The target is a Nematocida protein, the ribosomal protein eL8/eL30/eS12/Gadd45 domain-containing protein.

Here is the target sequence: MLAPISRTILSAEAMGALPDIMKRAECKRGIKAVQKSLLNKGDGIVVMAADVAPFDLVSHIPALCSDSNVPLLYINSRFDVKTDKDKPTTCLFIPLSILSKEEALLLQ

And here is the minibinder we start from: SPEEREREEVEEEVAREVERRFGPIENPQLFENMVRVAFVFRDEMNEEEMFRLIRNLFRNFLIPGMEEVLAFMLKVFFRIVRRRRRERQ

This is the structural model for those sequences.
């Protein structure tokens, strides 16, 4: 990390909204897809699990967010957000344009 | 697209006003990202709500003193958006 920052961990209410947001086709999930979105200068918010191990798998994502001035938010565990058919969530790229006002206000 | 063109034109106008008041924009990518947020929600949020959203989303990128710039940026942004809307009618 290049500057003093506090890690923003999503509230329980925000985490409750994520499954519906994640179903949208514009959301990208997984390390490779999020990295691609960041390198292509996508407009969005990144959510990353704080418990991904080994950390080297994801250590470049915070730096990419910092370099691109993309907000980075955290969930405590990759297991805290799942859908019925879904796997644990390591990271997400959420485009701004697909969010309602209420969802945007929660994801902060 | 026409919406993307409008956003780019609005961003450019806002940038000129901000630069007139505060000098050259040091982090153009951050500025662009903040204007994109404002543009997405321009019809759903007032200036105060937008200030809180952007300040909170980008808190880790805002150095001391930049909240004044953000407040001014949003004042100008909404003035320009309102003006452009009237001109289309």
């Amino acid at each position: 990390m290049l500057a003093p920052i506090s890690r923003t961990i999503l509230s329980a209410e925000a985490m409750g909204a994520l499954p519906d947001i994640m179903k949208r086709a514009e959301c990208k999930r997984g390390i490779k897809a999020v990295q691609k979105s960041l390198l292509n200068k996508g407009d969005g918010i990144v959510v990353m699990a704080a418990d991904v191990a080994p950390f080297d798998l994801v250590s470049h994502i915070p730096a990419l967010c910092s370099d691109s001035n993309v907000p980075l938010l955290y969930i405590n565990s990759r297991f805290d957000v799942k859908t019925d058919k879904d796997k644990p969530t390591t990271c997400l790229f959420i485009p701004l344009s697909i969010l309602s006002k209420e969802e945007a206000l929660l994801l902060q | 697209s026409p919406e993307e063109r409008e956003r780019e034109e609005v961003e450019e106008e806002v940038a000129r006003e901000v630069e007139r008041r505060f000098g050259p924009i040091e982090n153009p990518q951050l500025f662009e990202n903040m204007v994109r947020v404002a543009f997405v929600f321009r019809d759903e949020m007032n200036e105060e709500e937008m200030f809180r959203l952007i300040r909170n989303l980008f808190r880790n990128f805002l150095i001391p003193g930049m909240e004044e710039v953000l407040a001014f940026m949003l004042k100008v942004f909404f003035r320009i958006v309102r003006r452009r809307r009237r001109e289309r009618q």

Every complex I describe is a computed model, and every binding outcome is a prediction drawn from those models, not a measurement.

We begin with L30V, and its predicted binding outlook is strongly negative. In the starting design, L30 sits on the binder's second helix and rests against N69, a loop residue of the target. With valine there, the binder can't be placed on the target with any confidence. Valine is shorter and branches right beside the backbone, so it may both fall short of N69 and sit less comfortably in a helix. We keep the starting design.

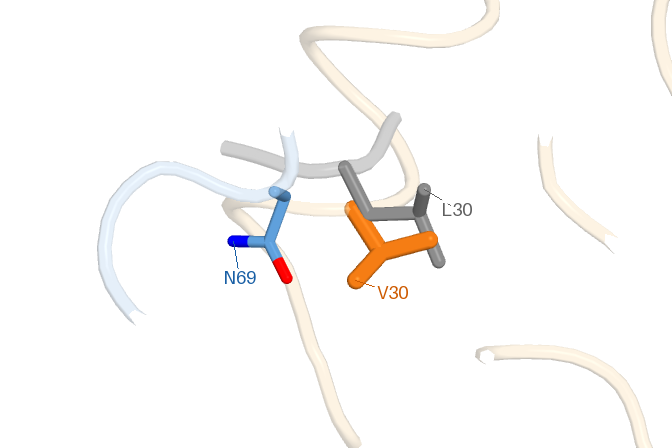
Binder mutation L30V beside target N69, with the old side chain in gray, the new one in orange and the target in blue. Dashes in these pictures mark polar contacts in a single prediction; the text follows the consensus of the predictions, so the two can differ.

I'd call R36H/F61I a loser for predicted binding, by a wide margin. Binder R36, on the second helix, forms a salt bridge with target D43, while F61, on the third, lies against target S66, N69 and V70. The mutant has no dependable docked arrangement. Histidine is shorter than arginine and mostly uncharged, and isoleucine lacks phenylalanine's broad ring, so either mutation could be responsible.

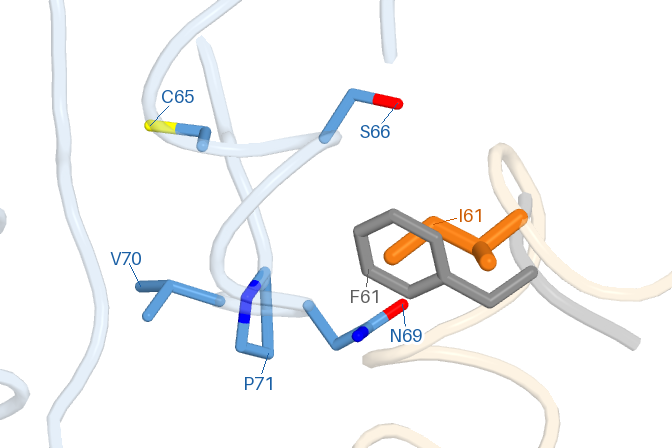
Binder mutation F61I with target C65, S66, N69, V70 and P71.

With R20E/M45F installed, we expect an equivalent binder. Position 20, on the binder's first helix, makes no lasting contact with the target with either charge. At loop position 45, phenylalanine leans on target K101 and L105 just as methionine does. Nearby, binder F41 loses touch with target K101, and binder L53 with target L105, so the larger ring may simply redistribute the packing. Neither mutation is kept.

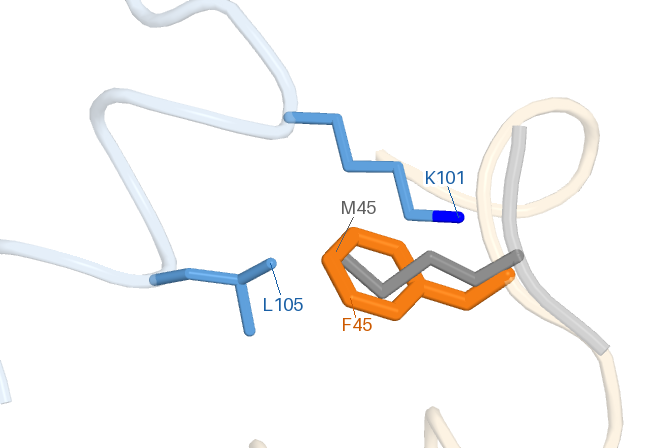
Binder mutation M45F with target K101 and L105.

For E32R/V40T against the target, the prediction is favorable. Both positions lie on the binder's second helix. Residue 32 has no settled partner before or after, and threonine at 40 keeps valine's contact with target L96, as you might expect from their similar shapes. What's new is a hydrogen bond from binder Q29 to the backbone of target D67. That may help, though I can't say which mutation brings it about. This mutant becomes the best design so far, and both mutations carry forward.

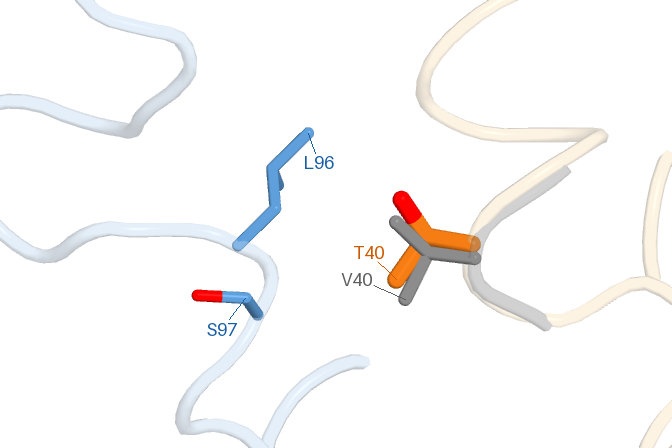
Binder mutation V40T with target L96 and S97.

Looking at F61N, the computed binding verdict is strongly unfavorable. Where the phenylalanine covers target S66, N69 and V70, asparagine only grazes S66 and N69, and the bond from binder Q29 to target D67 disappears. This time the mutation comes alone, so we can pin the loss on position 61. Although serine and asparagine are polar, this patch of the target seems to prefer a broad ring to a small amide.

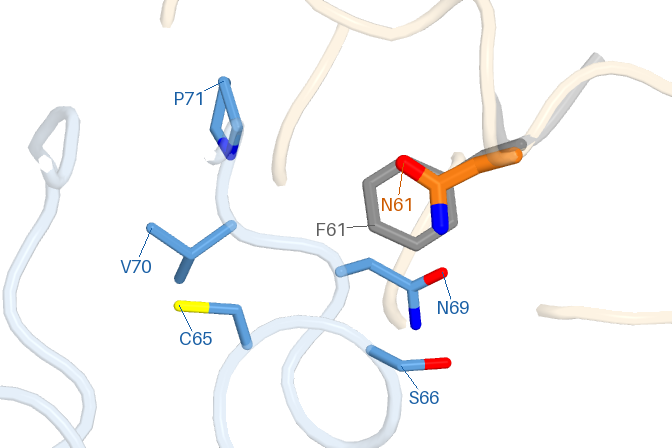
Binder mutation F61N with target C65, S66, N69, V70 and P71.

The modelled binding outlook for E44Q/F61L is strongly negative. At binder loop position 44, glutamine preserves the backbone hydrogen bond and packing with target K101, and even adds a bond to that lysine's backbone. Leucine at 61, however, reaches only target N69. Elsewhere, binder N27 gains a hydrogen bond to target N69, while binder Q29 loses its bond to target D67. Given F61N, I suspect the missing ring, which would mean that being hydrophobic isn't enough at 61.

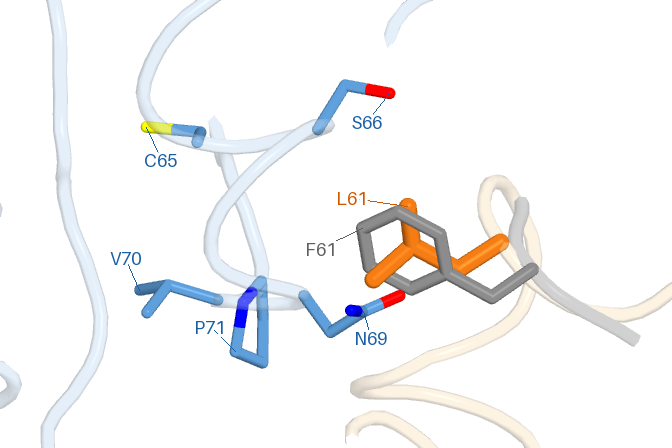
Binder mutation F61L with target C65, S66, N69, V70 and P71.

I'd call V37A a predicted winner for binding the target. Valine 37, on the binder's second helix, presses against target L96, and alanine hardly reaches it. That sounds like a loss, but binder F41, one helical turn along, now picks up contact with L96. My reading is that trimming the side chain makes room for the aromatic ring to settle against the leucine, and alanine's liking for helices may help too. V37A joins E32R and V40T in the best design so far.

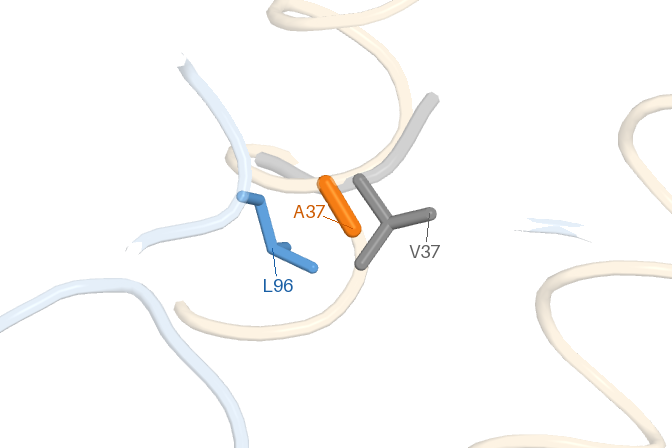
Binder mutation V37A with target L96.

With A15R installed, the design is predicted to bind about as well as before. Position 15 is on the binder's first helix, and neither alanine nor arginine engages the target in any sustained way. The added charge apparently has nothing to work with across the interface, so we leave it behind.

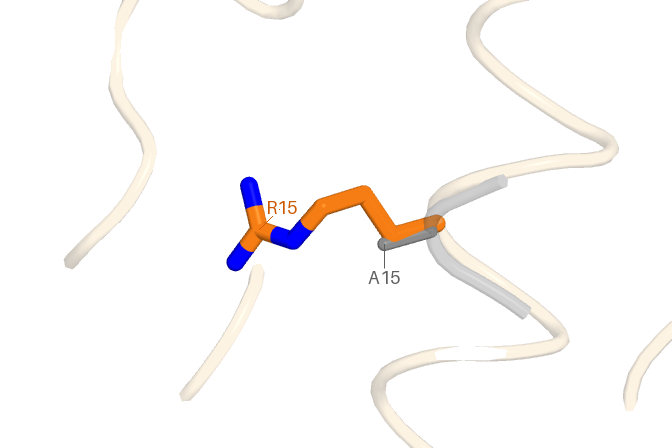
Binder mutation A15R, with no target residue near enough to be drawn.

For E44D against the target, the prediction is essentially no effect. The glutamate in the binder's loop lies against target K101 and hydrogen-bonds to it through its own backbone, whereas the shorter aspartate only brushes it. Perhaps that costs little because the negative charge remains, and binder F41, M45 and E49 also engage this lysine. The best design so far keeps its glutamate.

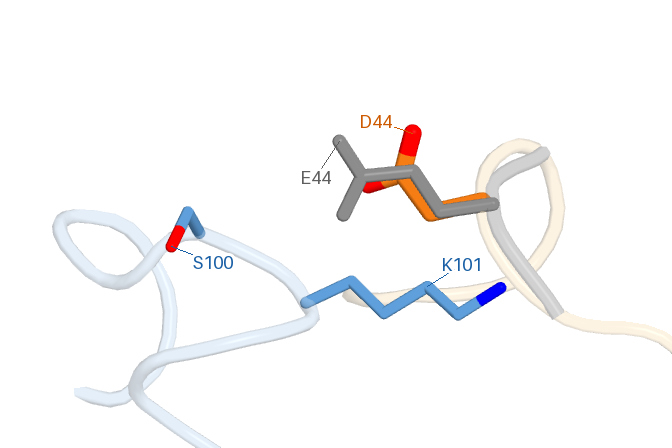
Binder mutation E44D with target S100 and K101.

Looking at E44D/I63G, the predicted binding verdict is neutral. In this model the aspartate retains the backbone hydrogen bond to target K101, though it gives up glutamate's packing. Binder position 63, in a loop, has no regular contact with the target as either isoleucine or glycine. Both positions seem to tolerate a smaller residue, but neither mutation is carried forward.

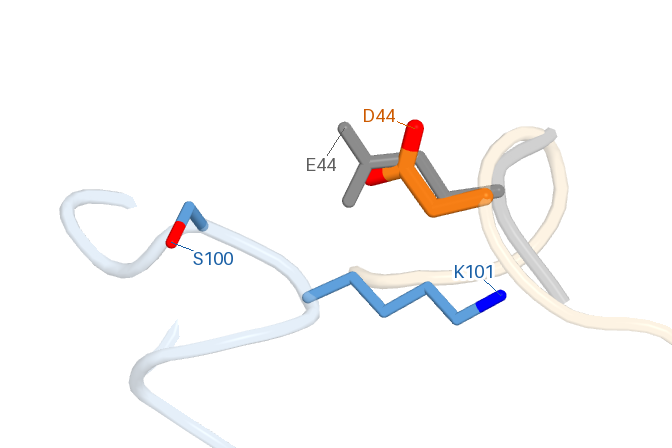
Binder mutation E44D, from the E44D/I63G mutant, with target S100 and K101.

For E44D/F61M, the computed binding outlook is negative. Aspartate again makes only glancing contact with target K101. Methionine at 61 touches target N69 and P71 but lets go of S66 and V70, and binder Q29 loses hydrogen bonds to target D67 and N69. Since E44D alone is neutral, F61M is the likely cause. The drop is smaller than in the earlier mutants at 61, perhaps because a long, flexible, nonpolar chain can partly stand in for the ring.

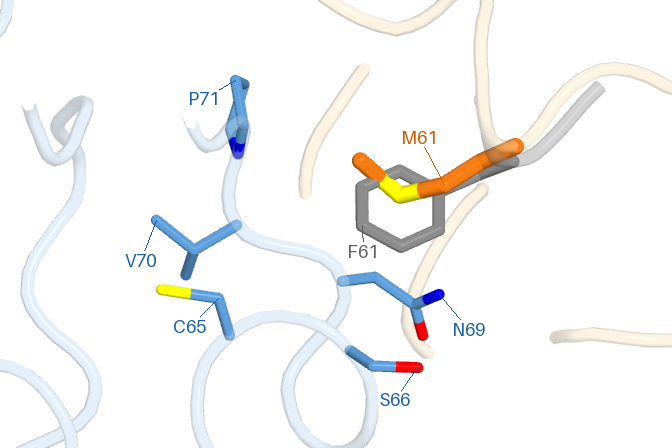
Binder mutation F61M with target C65, S66, N69, V70 and P71.

I'd call N60F/F61Q a heavy loser for predicted binding. On the binder's third helix, N60 hydrogen-bonds to the backbone of target S6, and phenylalanine replaces that bond with simple packing. Glutamine at 61 holds on to target N69 alone. Binder R59 gains packing against target T8, but binder R7 loses its salt bridge with target D43, and binder Q29 its bonds to target D67 and N69. A ring at 60 doesn't appear to make up for the one removed from 61.

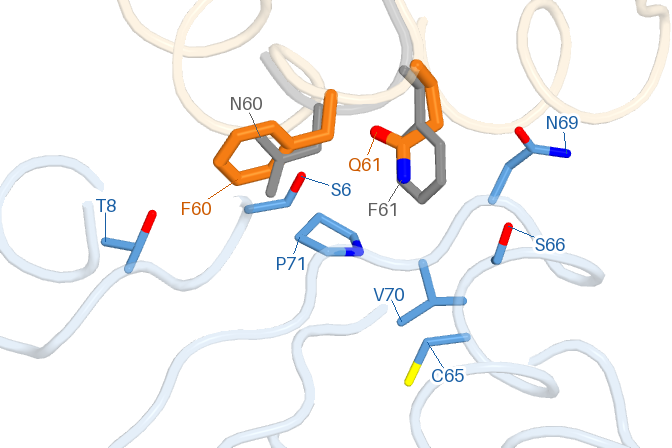
Binder mutations N60F/F61Q with target S6, T8, C65, S66, N69, V70 and P71.

With T40W installed, we expect an inferior binder. Threonine on the binder's second helix touches target L96, and tryptophan keeps that contact, extends to target S97 and hydrogen-bonds to target D43. Meanwhile, target N69 gains a bond from the backbone of binder L30 and loses the one from binder Q29. Those contacts don't readily explain the decline. Possibly the bulky ring nudges the helix out of a position that a small residue allows.

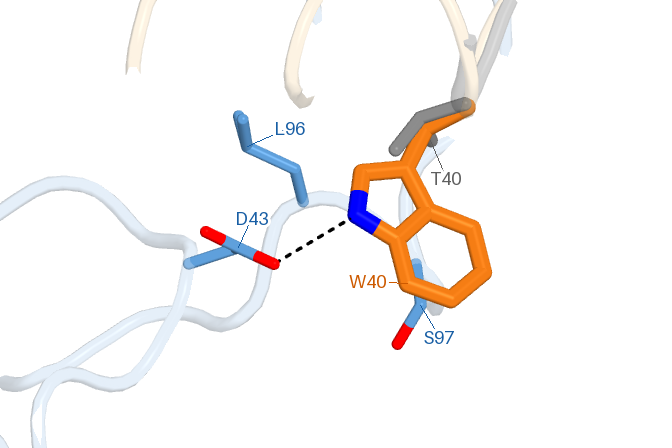
Binder mutation T40W with target D43, L96 and S97.

For F58P against the target, the prediction is strongly unfavorable. F58 sits in the binder's third helix and lies against target P71, a familiar pairing of an aromatic ring with a proline. The mutant yields no trustworthy complex. Proline removes the aromatic surface and also lacks the backbone amide hydrogen that a helix relies on, so the damage could be to the contact, the fold or both.

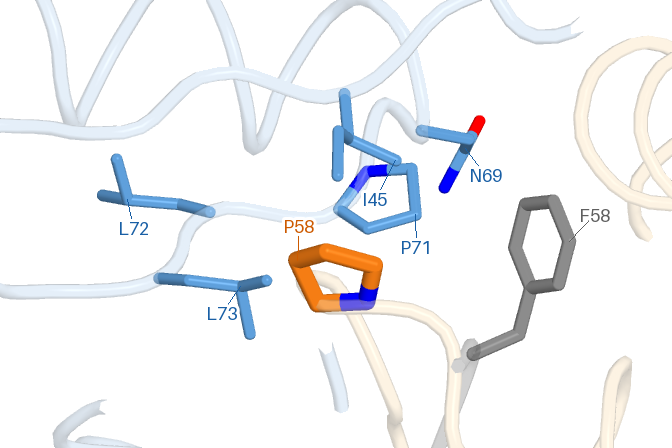
Binder mutation F58P, laid onto the earlier design's pose, with target I45, N69, P71, L72 and L73.

Looking at Q29K/E44Y, the modelled binding verdict is unfavorable. Q29, on the binder's second helix, hydrogen-bonds to the backbone of target D67 and S68, rests on S68 and also bonds to N69. Lysine keeps only the bond to D67. Tyrosine at 44 retains the backbone bond to target K101 without the packing, and binder T40 gains contact with target S97. Glutamine's amide can both donate and accept hydrogen bonds, which may suit this site better than lysine's amine, but I can't separate the two mutations.

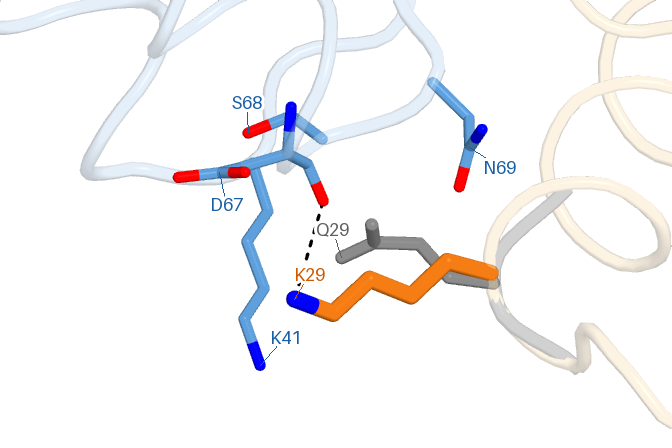
Binder mutation Q29K with target K41, D67, S68 and N69.

The predicted binding outlook for N33L is negative. Asparagine 33, on the binder's second helix, hydrogen-bonds to the backbone of target S68 and N69. Leucine sits against target D43 and N69 instead, and its side chain can't form such bonds. Binder R7 also loses its salt bridge to target D43, and binder Q29 its bonds to target D67 and N69. This stretch of target backbone seems to need a polar partner.

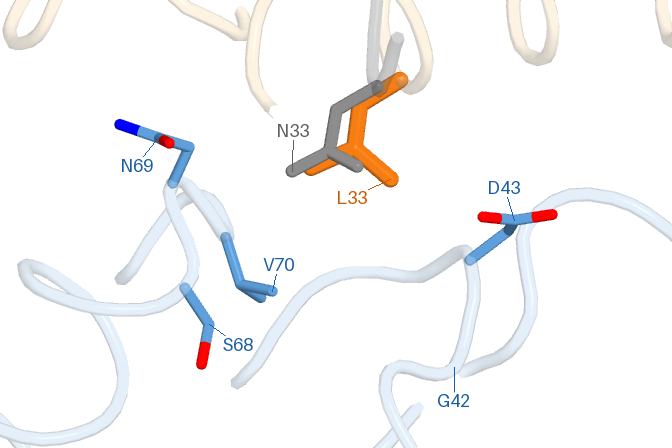
Binder mutation N33L with target G42, D43, S68, N69 and V70.

I'd call F41A a loser in the binding prediction, and by a long way. From the binder's second helix, F41 spans target L96, L99, K101 and A104. Cut it back to a methyl group, and the model no longer settles on a reliable placement. The ring probably serves as a hydrophobic anchor among those leucines, the alanine and the lysine's hydrocarbon stem.

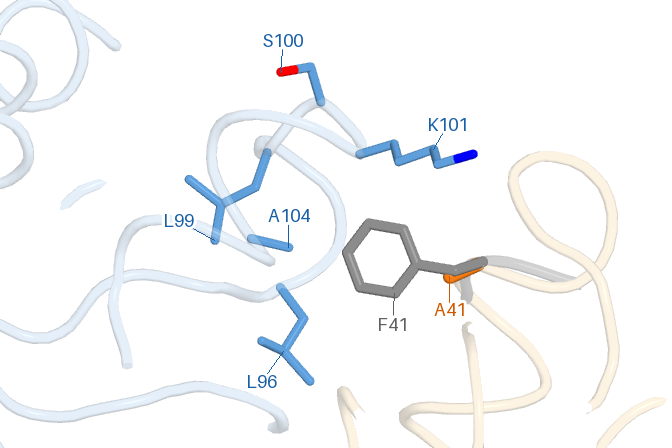
Binder mutation F41A, laid onto the earlier design's pose, with target L96, L99, S100, K101 and A104.

With N56D installed, the prediction is for an equivalent binder. Asparagine 56, on the binder's third helix, touches and hydrogen-bonds to target Q108, while aspartate scarcely meets it. Q108 is the last residue of the target chain shown and may be mobile, which could be why losing this bond matters so little. We keep the asparagine.

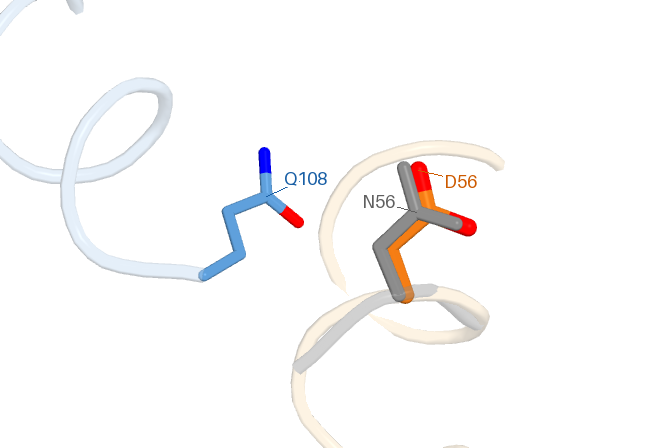
Binder mutation N56D with target Q108.

For L30F/L57A against the target, the computed outcome is strongly unfavorable. Phenylalanine at 30 still lies against target N69. On the binder's third helix, though, L57 nestles against target I45 and P71, and alanine only skims P71 and Q108. Binder R32 gains a hydrogen bond to the backbone of target K41, but the links from binder R7 to target D43 and from binder Q29 to target D67 and N69 are lost. I suspect the hydrophobic gap left at 57, although the extra bulk at 30 may contribute.

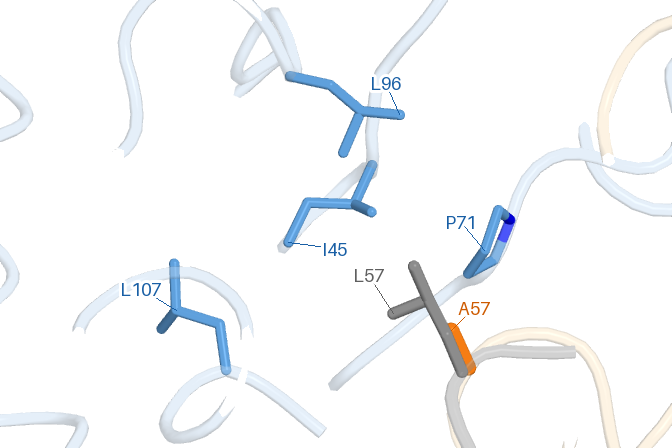
Binder mutation L57A with target I45, P71, L96 and L107.

So the best design overall is E32R/V37A/V40T. It is predicted to bind far better than the starting design, and its interface is modelled with confidence.

Here is its sequence: SPEEREREEVEEEVAREVERRFGPIENPQLFRNMVRAAFTFRDEMNEEEMFRLIRNLFRNFLIPGMEEVLAFMLKVFFRIVRRRRRERQ

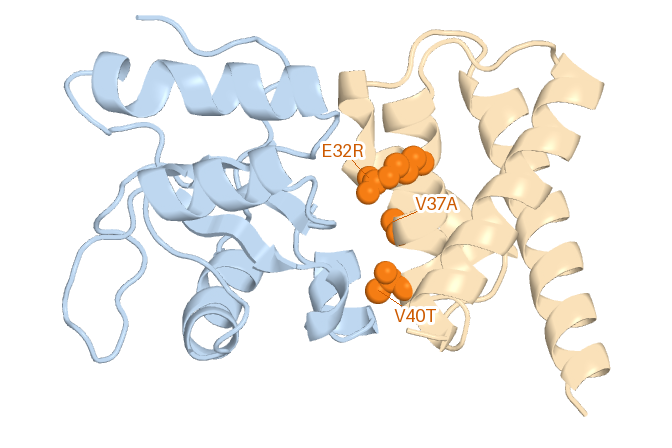
The whole final complex, with the target in pale blue, the binder in pale orange and the side chains of E32R/V37A/V40T as orange spheres.

What does this target want from a binder? The predictions favor a phenylalanine at binder position 41, against target L96, L99, K101 and A104, and another at 61, across target S66, N69 and V70. Every mutant that gives up either ring fares worse. They also favor keeping binder L30 against target N69, and the large hydrophobic pair L57 and F58 over the patch formed by target I45 and P71, though the evidence for 57 comes from a double mutant. Beside target L96, they favor small side chains: alanine at binder position 37, and threonine rather than tryptophan at 40. That threonine arrives together with arginine at 32, so their benefit belongs to the pair.

Around this packing, the predictions favor amides at binder positions 29 and 33, bonding to the target from D67 to N69, with the cleaner evidence at 33. The best design also pairs binder R7 and R36 with target D43, and binder E49 with target K101, although no mutant tests those residues alone. Binder positions 15, 20, 45, 56 and 63 tolerate the mutations tried without gaining from them, as does 44 with aspartate. What the predictions discourage is shrinking the hydrophobic anchors, putting proline into the third helix, trading backbone hydrogen bonds for nonpolar contact, and adding bulk at 40 just because it touches more of the target.